How can a protein grip a surface where oily side chains sit right beside charged ones? Covering hydrophobic groups is usually favorable, but covering a charge costs energy unless something replaces the water around it. This site, on a transcriptional regulator of the Lrp/AsnC family from Hyphomicrobiales, mixes valine, leucine and isoleucine with aspartate, histidine and threonine across helix, strand and loop.

The target sequence is MGPDPYAKVNLRALGYTIQALVRIKPRSGQLHVVEKMIEEQPRFLSCDRVTGDDCYVTRLALSDVAELDDILLPFHERAETHTSIVKSSIFETRLPPLRPVR

The starting binder, a 73-residue helical miniprotein, is SAAAMFRLFLLVSSIYLDLGENEKLKKYIEKTLKKVKSMELEKKRKKEEPGENYKKTVKLFKEVAEYLLKIIN

The two are predicted to dock like this:
Amino acid sequence: MGPDPYAKVNLRALGYTIQALVRIKPRSGQLHVVEKMIEEQPRFLSCDRVTGDDCYVTRLALSDVAELDDILLPFHERAETHTSIVKSSIFETRLPPLRPVR
Amino acid sequence: SAAAMFRLFLLVSSIYLDLGENEKLKKYIEKTLKKVKSMELEKKRKKEEPGENYKKTVKLFKEVAEYLLKIIN
């Protein structure tokens, strides 16, 4: 049994008032190294490997935008990154409608 | 590298501008300028000749930083 997404319970109370969405595309041959780097950086809240040109879509917890320097700089030798700051969250993760019993 | 640092500088600065956080942006620019100047002094102390791309990047960094400080004051 893995932990519930405890990191999302009260990010504001922990001082993480900002989230960023970061798309990380490893350079050729760097996929496993970059994935390990993501796993080892505890500021990443989630990481999905996706189809298309972007290899990883991540969510990052921040207390200040300037923290992007220290968190992302190590990635730039091995990957391209594209960052968007979450201006607002319209709603959090929720249950979809239950499927009809058939 | 200097190019990666400059790209991050542009990213963080653009985010602060978009958010209207001018005082945080000012402090960030000032801190980053000190870091760049420290790196330049270290290269001079070690008698390292900076490459052409490094010199262009540092020059552009300083120009953009000075411009931003002017328009947000």

Every structure and every change in binding described here is computed, not measured.

## Positions 4 and 8

What affinity change is expected from replacing the binder's alanine 4 with asparagine and leucine 8 with phenylalanine?

A decrease is predicted. In the starting design, Ala4 rests on the target's His76, while Leu8 lies against Asp69, Leu72, Leu73 and His76. The variant has no reliable pose. An aromatic ring may crowd this patch, but either replacement could be responsible.

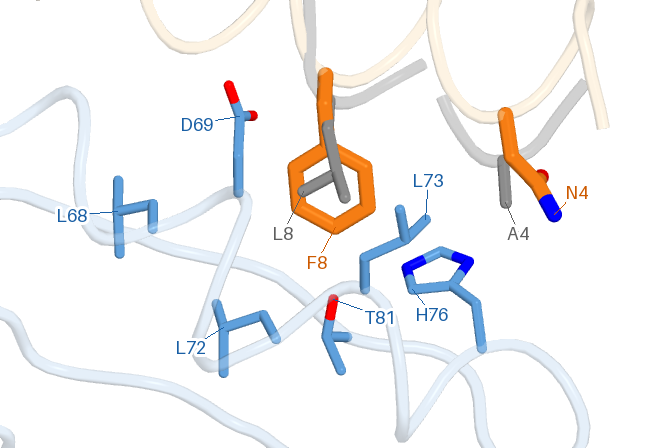
Leucine 8 to phenylalanine and alanine 4 to asparagine near the target's Asp69, Leu72, Leu73 and His76, with old side chains gray, new ones orange and target residues blue. Each close-up shows one of several predicted models, with close polar atoms joined by dashes; the text goes by what most predictions agree on, which may be fewer bonds.

## Positions 15 and 28

Is predicted binding worse or better with isoleucine 15 to methionine and tyrosine 28 to phenylalanine?

It is worse. Ile15 touches the target's Val65 and Ile85. Tyr28, on the binder's second helix, covers Ala66 and Asp69 and hydrogen-bonds to the latter. Phenylalanine lacks the hydroxyl for that bond, and methionine is floppier than isoleucine, but without a dependable pose their effects cannot be separated.

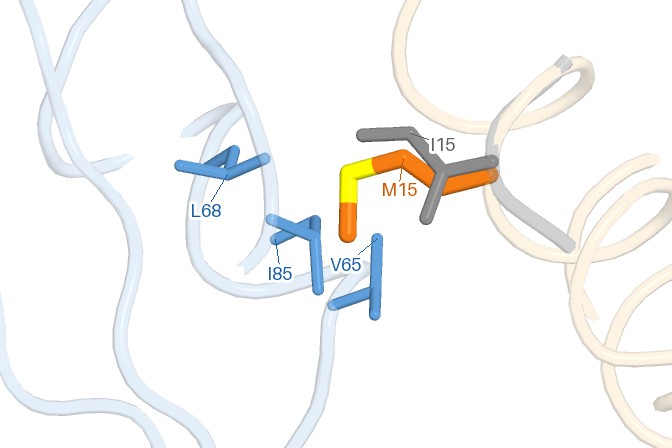
Isoleucine 15 to methionine, laid onto the earlier pose, near the target's Val65, Leu68 and Ile85.

## Position 1

Were the binder to carry serine 1 to alanine, how would it fare against the best design so far?

Its predicted binding is on par. Ser1, at the binder's tip, only grazes the target's Glu77, and alanine makes no lasting contact, so little seems to be at stake. The starting design stays.

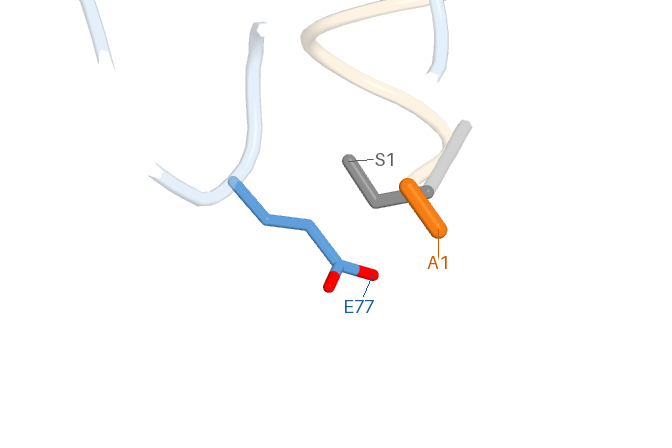
Serine 1 to alanine beside the target's Glu77.

## Position 11

Does leucine 11 to glutamate make this a weaker binder?

No, it is predicted to be stronger. Leu11 simply leans on Thr83 in a target strand. Glu11 keeps that contact, reaches His82, and hydrogen-bonds to both the backbone and side chain of Thr83. Satisfying these polar groups probably outweighs Leu8 slipping away from Asp69. This becomes the best design so far.

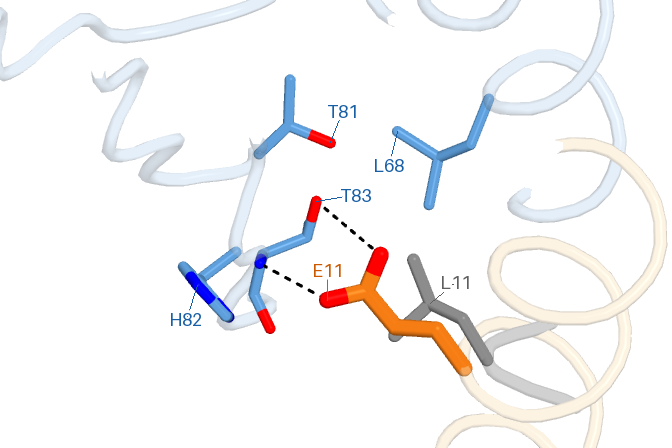
Leucine 11 to glutamate beside the target's Thr81, His82 and Thr83.

## Positions 7, 15, 19 and 32

What affinity change is expected from arginine 7 to glutamate, isoleucine 15 to tyrosine, leucine 19 to phenylalanine and threonine 32 to tyrosine?

A large decrease is predicted, and the binder cannot be placed with confidence. Arg7, Leu19 and Thr32 only brush the target beforehand, whereas Ile15 sits against Val65 and Ile85. The added rings may be too bulky, though no single replacement can be blamed.

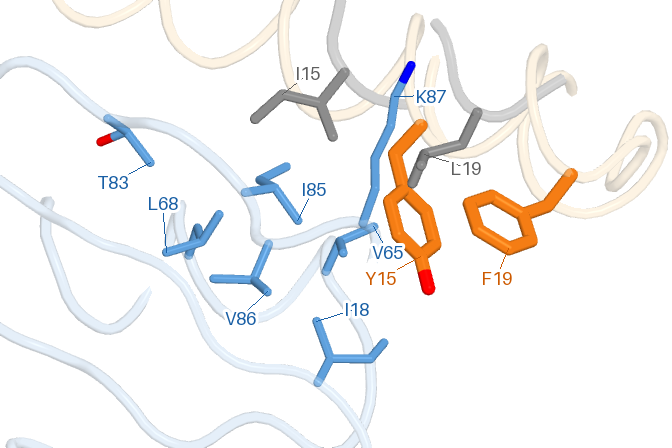
Isoleucine 15 to tyrosine and leucine 19 to phenylalanine near the target's Val65, Ile85 and Lys87.

## Positions 12 and 15

Is predicted binding worse or better with valine 12 to threonine and isoleucine 15 to leucine?

Neither; it is about the same. Thr12 keeps valine's contact with the target's Val65, gives up Leu68 and hydrogen-bonds to Asp69. Leu15 adds Thr83 to its neighbors Val65 and Ile85. The binder's Leu8, Tyr16 and Leu19 also gain packing, but Glu11 loses its bond to the Thr83 side chain. Gains and losses may cancel, and neither replacement is kept.

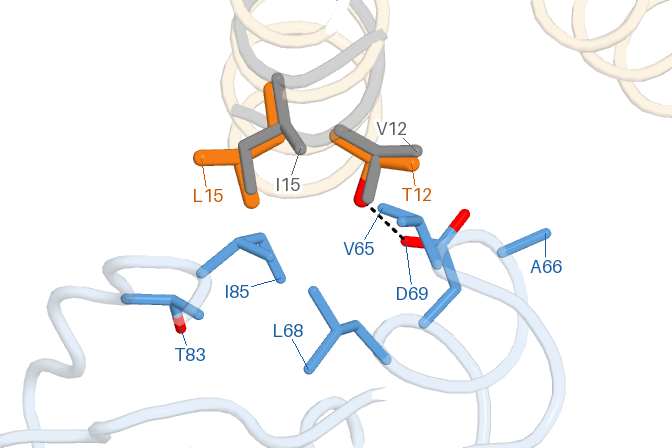
Isoleucine 15 to leucine and valine 12 to threonine near the target's Val65, Leu68, Asp69, Thr83 and Ile85.

## Positions 15 and 59

Were the binder to carry isoleucine 15 to leucine and lysine 59 to glutamate, how would it compare with the best design so far?

It is predicted to bind better. Leu15 again spans the target's Val65, Thr83 and Ile85, and this time Glu11 keeps its bonds. Tyr16 gains contact with Ala66, and Leu19 settles against Ile85 and Lys87. Leucine's shape may seat the helix more snugly, although position 59, on the third helix and off the interface, could contribute indirectly. Both replacements are carried forward.

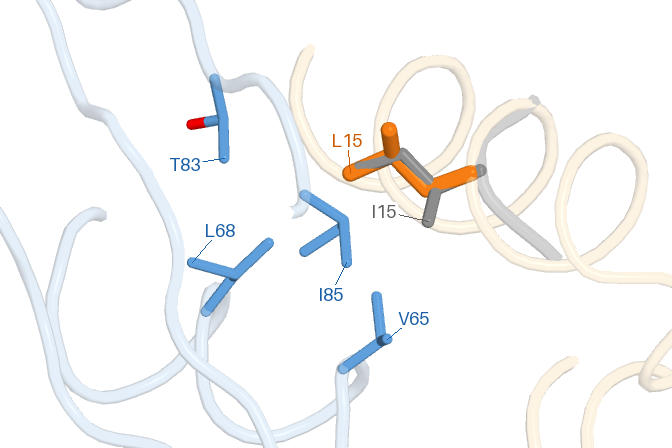
Isoleucine 15 to leucine among the target's Val65, Leu68, Thr83 and Ile85.

## Positions 5, 9, 15 and 19

Do methionine 5 to asparagine, phenylalanine 9 to glutamine, leucine 15 to lysine and leucine 19 to asparagine weaken the binder?

Yes, predicted binding is far weaker, with no trustworthy pose. Phe9 hardly reaches the target, but Met5 covers its Leu73, Leu15 its Val65 and Ile85, and Leu19 its Ile85 and Lys87. Making them all polar probably removes much of the helix's hydrophobic grip.

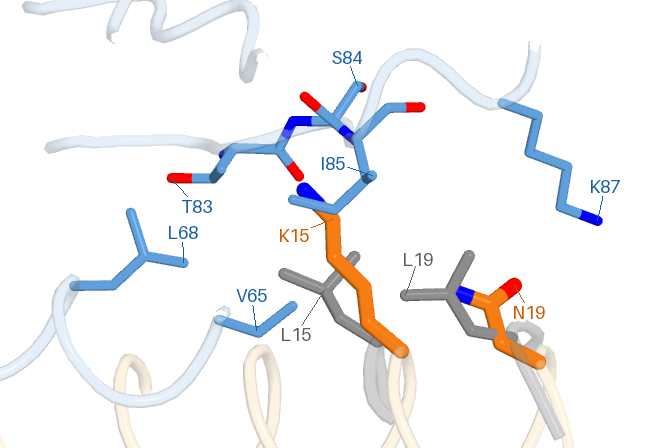
Leucine 15 to lysine and leucine 19 to asparagine, laid onto the earlier pose, near the target's Val65, Ile85 and Lys87.

## Position 16

What affinity change is expected from tyrosine 16 to lysine?

A large decrease is predicted. Tyr16 lies over the target's Val65 and Ala66 and hydrogen-bonds to Asp64 and the Ala66 backbone. Lysine might seem a good partner for Asp64, yet no convincing pose emerges. A flexible charged chain apparently cannot stand in for a flat ring tipped with a hydroxyl.

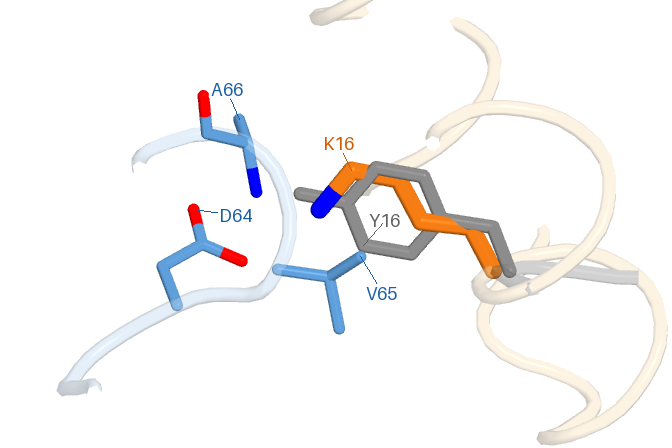
Tyrosine 16 to lysine, laid onto the earlier pose, beside the target's Asp64, Val65 and Ala66.

## Positions 8, 9, 11 and 12

Is predicted binding worse or better with leucine 8 to lysine, phenylalanine 9 to tyrosine, glutamate 11 to tryptophan and valine 12 to threonine?

It is much worse, and the pose is uncertain. Lysine brings a charge where Leu8 meets the target's Leu72 and Leu73, and tryptophan removes the carboxylate that bonds to Thr83. Either could be costly, though the changes at peripheral Phe9 and at Val12 may also matter.

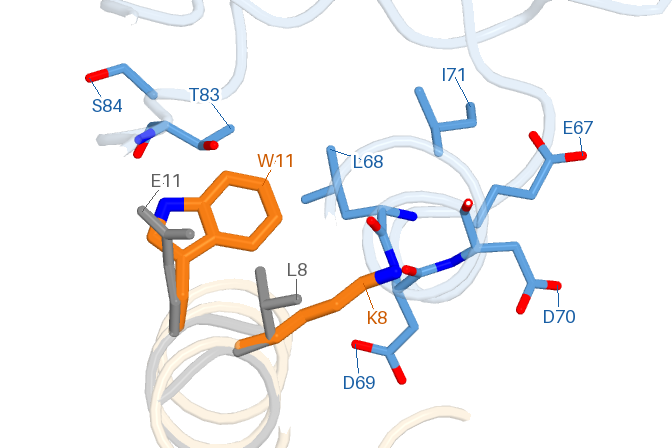
Glutamate 11 to tryptophan and leucine 8 to lysine, laid onto the earlier pose, near the target's Leu68, Asp69 and Thr83.

## Positions 11 and 16

Were the binder to carry glutamate 11 to leucine and tyrosine 16 to valine, how would it fare against the best design so far?

It is expected to bind far less well, and no firm pose is found. Neither new side chain can form hydrogen bonds, so the links to the target's Thr83, Asp64 and Ala66 cannot survive. The starting design docks with Leu11, which suggests, without proving, that losing Tyr16 matters more.

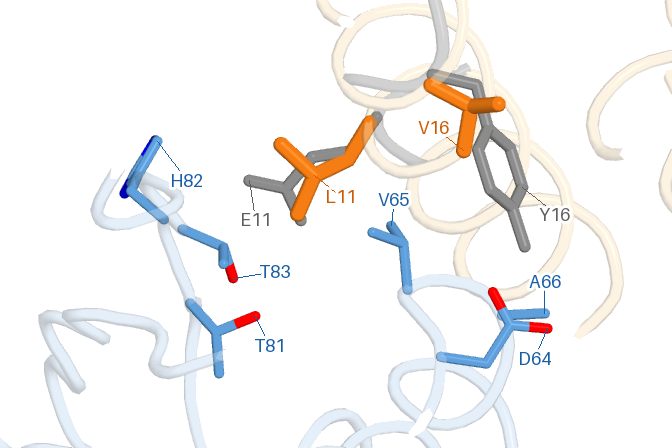
Glutamate 11 to leucine and tyrosine 16 to valine, laid onto the earlier pose, near the target's Asp64, Val65, Ala66 and Thr83.

## Position 19

Does leucine 19 to glutamine make this a weaker binder?

Yes, much weaker by prediction. Leu19 lies against the target's Ile85 and Lys87, while the glutamine variant has no reliable placement. An amide is probably a poor cover for isoleucine, so even this end of the interface appears to need hydrophobic contact.

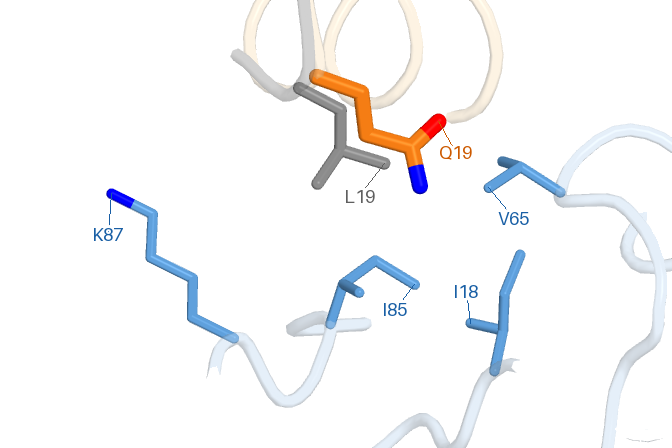
Leucine 19 to glutamine near the target's Val65, Ile85 and Lys87.

## Positions 7 and 16

What affinity change is expected from arginine 7 to serine and tyrosine 16 to valine?

A large decrease is predicted. Ser7 removes a positive charge near the target's Arg27, which should help, and just skims His76. Val16, however, retains only Val65, losing Ala66 and the bond to Asp64. Glu11 also loses its bond to the Thr83 side chain, and Leu19 leaves Lys87. The missing tyrosine is the likelier cause, consistent with the other replacements there.

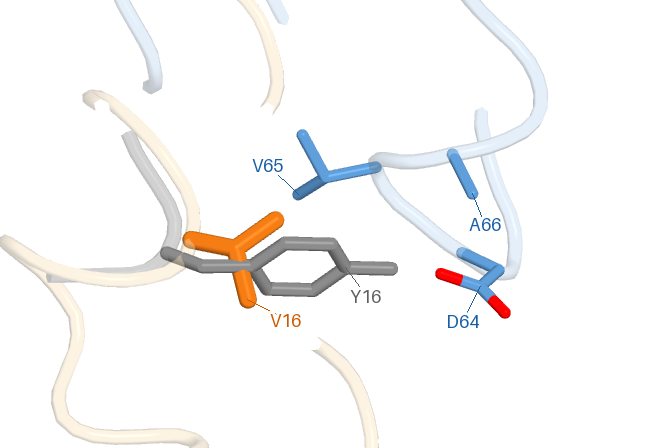
Tyrosine 16 to valine beside the target's Asp64, Val65 and Ala66.

## Positions 2, 12, 54 and 71

Is predicted binding worse or better with alanine 2 to leucine, valine 12 to threonine, tyrosine 54 to phenylalanine and isoleucine 71 to lysine?

It is better. Only position 12 steadily touches the target, where threonine stays on Val65 and trades Leu68 for a hydrogen bond to Asp69. Leu8 regains Asp69, and Glu11 loses its bond to the Thr83 side chain. A similar exchange earlier brought no net gain, so the contacts do not fully explain this result. All four replacements join the best design so far.

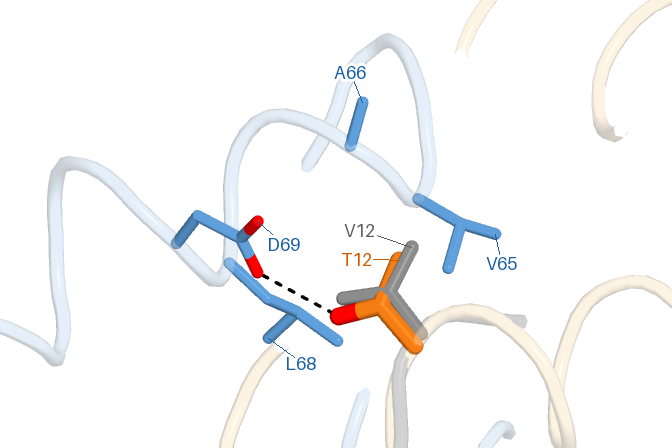
Valine 12 to threonine near the target's Val65, Leu68 and Asp69.

## Positions 8 and 28

Were the binder to carry leucine 8 to phenylalanine and tyrosine 28 to phenylalanine, how would it compare with the best design so far?

Its predicted binding is far poorer, with no credible pose. Both original residues touch the target's Asp69, and Leu8 also meets Leu72, Leu73 and His76. Crowding at position 8, the missing hydroxyl at position 28, or both could be responsible.

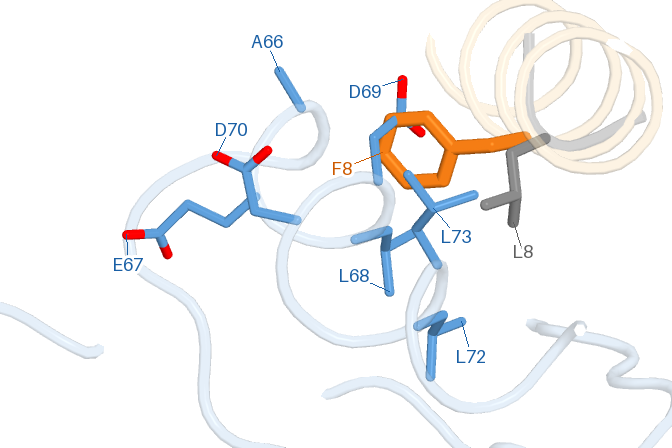
Leucine 8 to phenylalanine, laid onto the earlier pose, near the target's Asp69, Leu72 and Leu73.

## Position 28

Does tyrosine 28 to phenylalanine alone make this a weaker binder?

Yes, it is predicted to be far weaker. The ring still covers the target's Ala66 and Asp69, but its hydrogen bond to Asp69 is gone. A new salt bridge between the binder's Lys35 and the target's Asp70 does not compensate. The hydroxyl probably offsets the cost of shielding Asp69 from water.

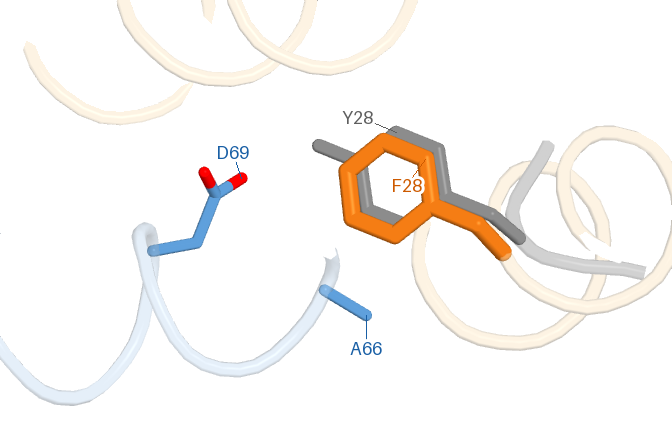
Tyrosine 28 to phenylalanine beside the target's Ala66 and Asp69.

## Position 15

What affinity change is expected from leucine 15 to methionine?

A decrease is predicted. Met15 keeps the target's Val65, Thr83 and Ile85 and even adds Leu68, but Leu8 loses His76 and Leu19 loses Lys87. The longer side chain may nudge the helix, loosening both ends. The replacement is not kept.

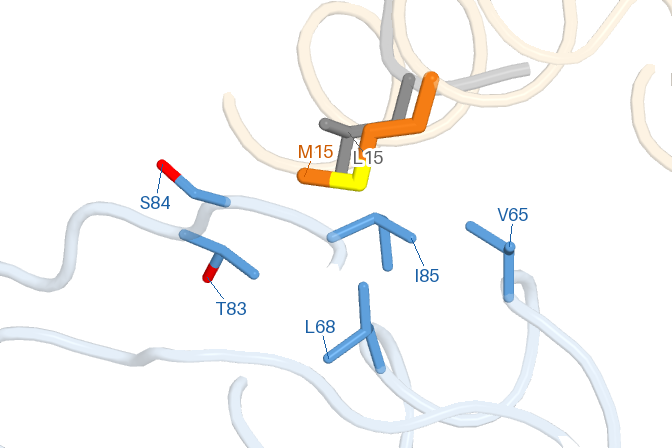
Leucine 15 to methionine among the target's Val65, Leu68, Thr83 and Ile85.

## What the predictions favor

The best design overall carries Leu2, Glu11, Thr12, Leu15, Phe54, Glu59 and Lys71. It has a confidently modelled interface and is predicted to bind far better than the starting design.

Its sequence is SLAAMFRLFLETSSLYLDLGENEKLKKYIEKTLKKVKSMELEKKRKKEEPGENFKKTVELFKEVAEYLLKKIN

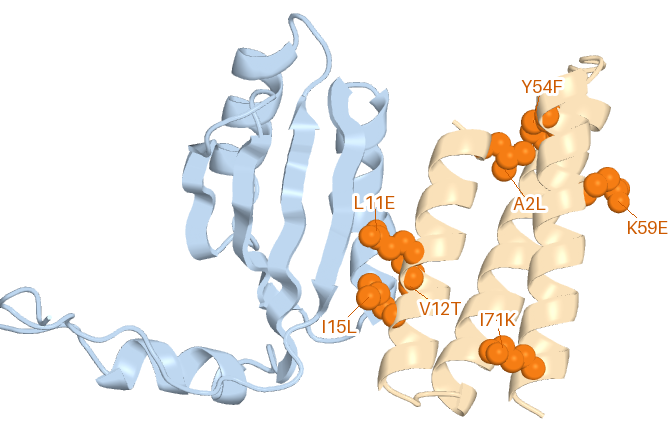
The final complex, with the target pale blue, the binder pale orange and side chains that differ from the start as orange spheres.

The predictions favor a helix with a hydrophobic face. Ala4, Met5 and Leu8 cover the target's patch around Leu72, Leu73 and His76, while Leu15 and Leu19 cover the one around Val65 and Ile85. Leucine outperforms methionine at position 15 and glutamine at position 19.

Beside this face, they favor precisely placed hydrogen bonds: Glu11 to the target's Thr83 backbone, Tyr16 to Asp64 and the Ala66 backbone, and Tyr28 to Asp69. Position 12 accepts valine or threonine, the latter also bonding to Asp69.

They argue against replacing either interface tyrosine or making position 19 polar. Aromatic or charged residues at positions 8 and 15 also look unpromising, though that evidence comes only from combined replacements.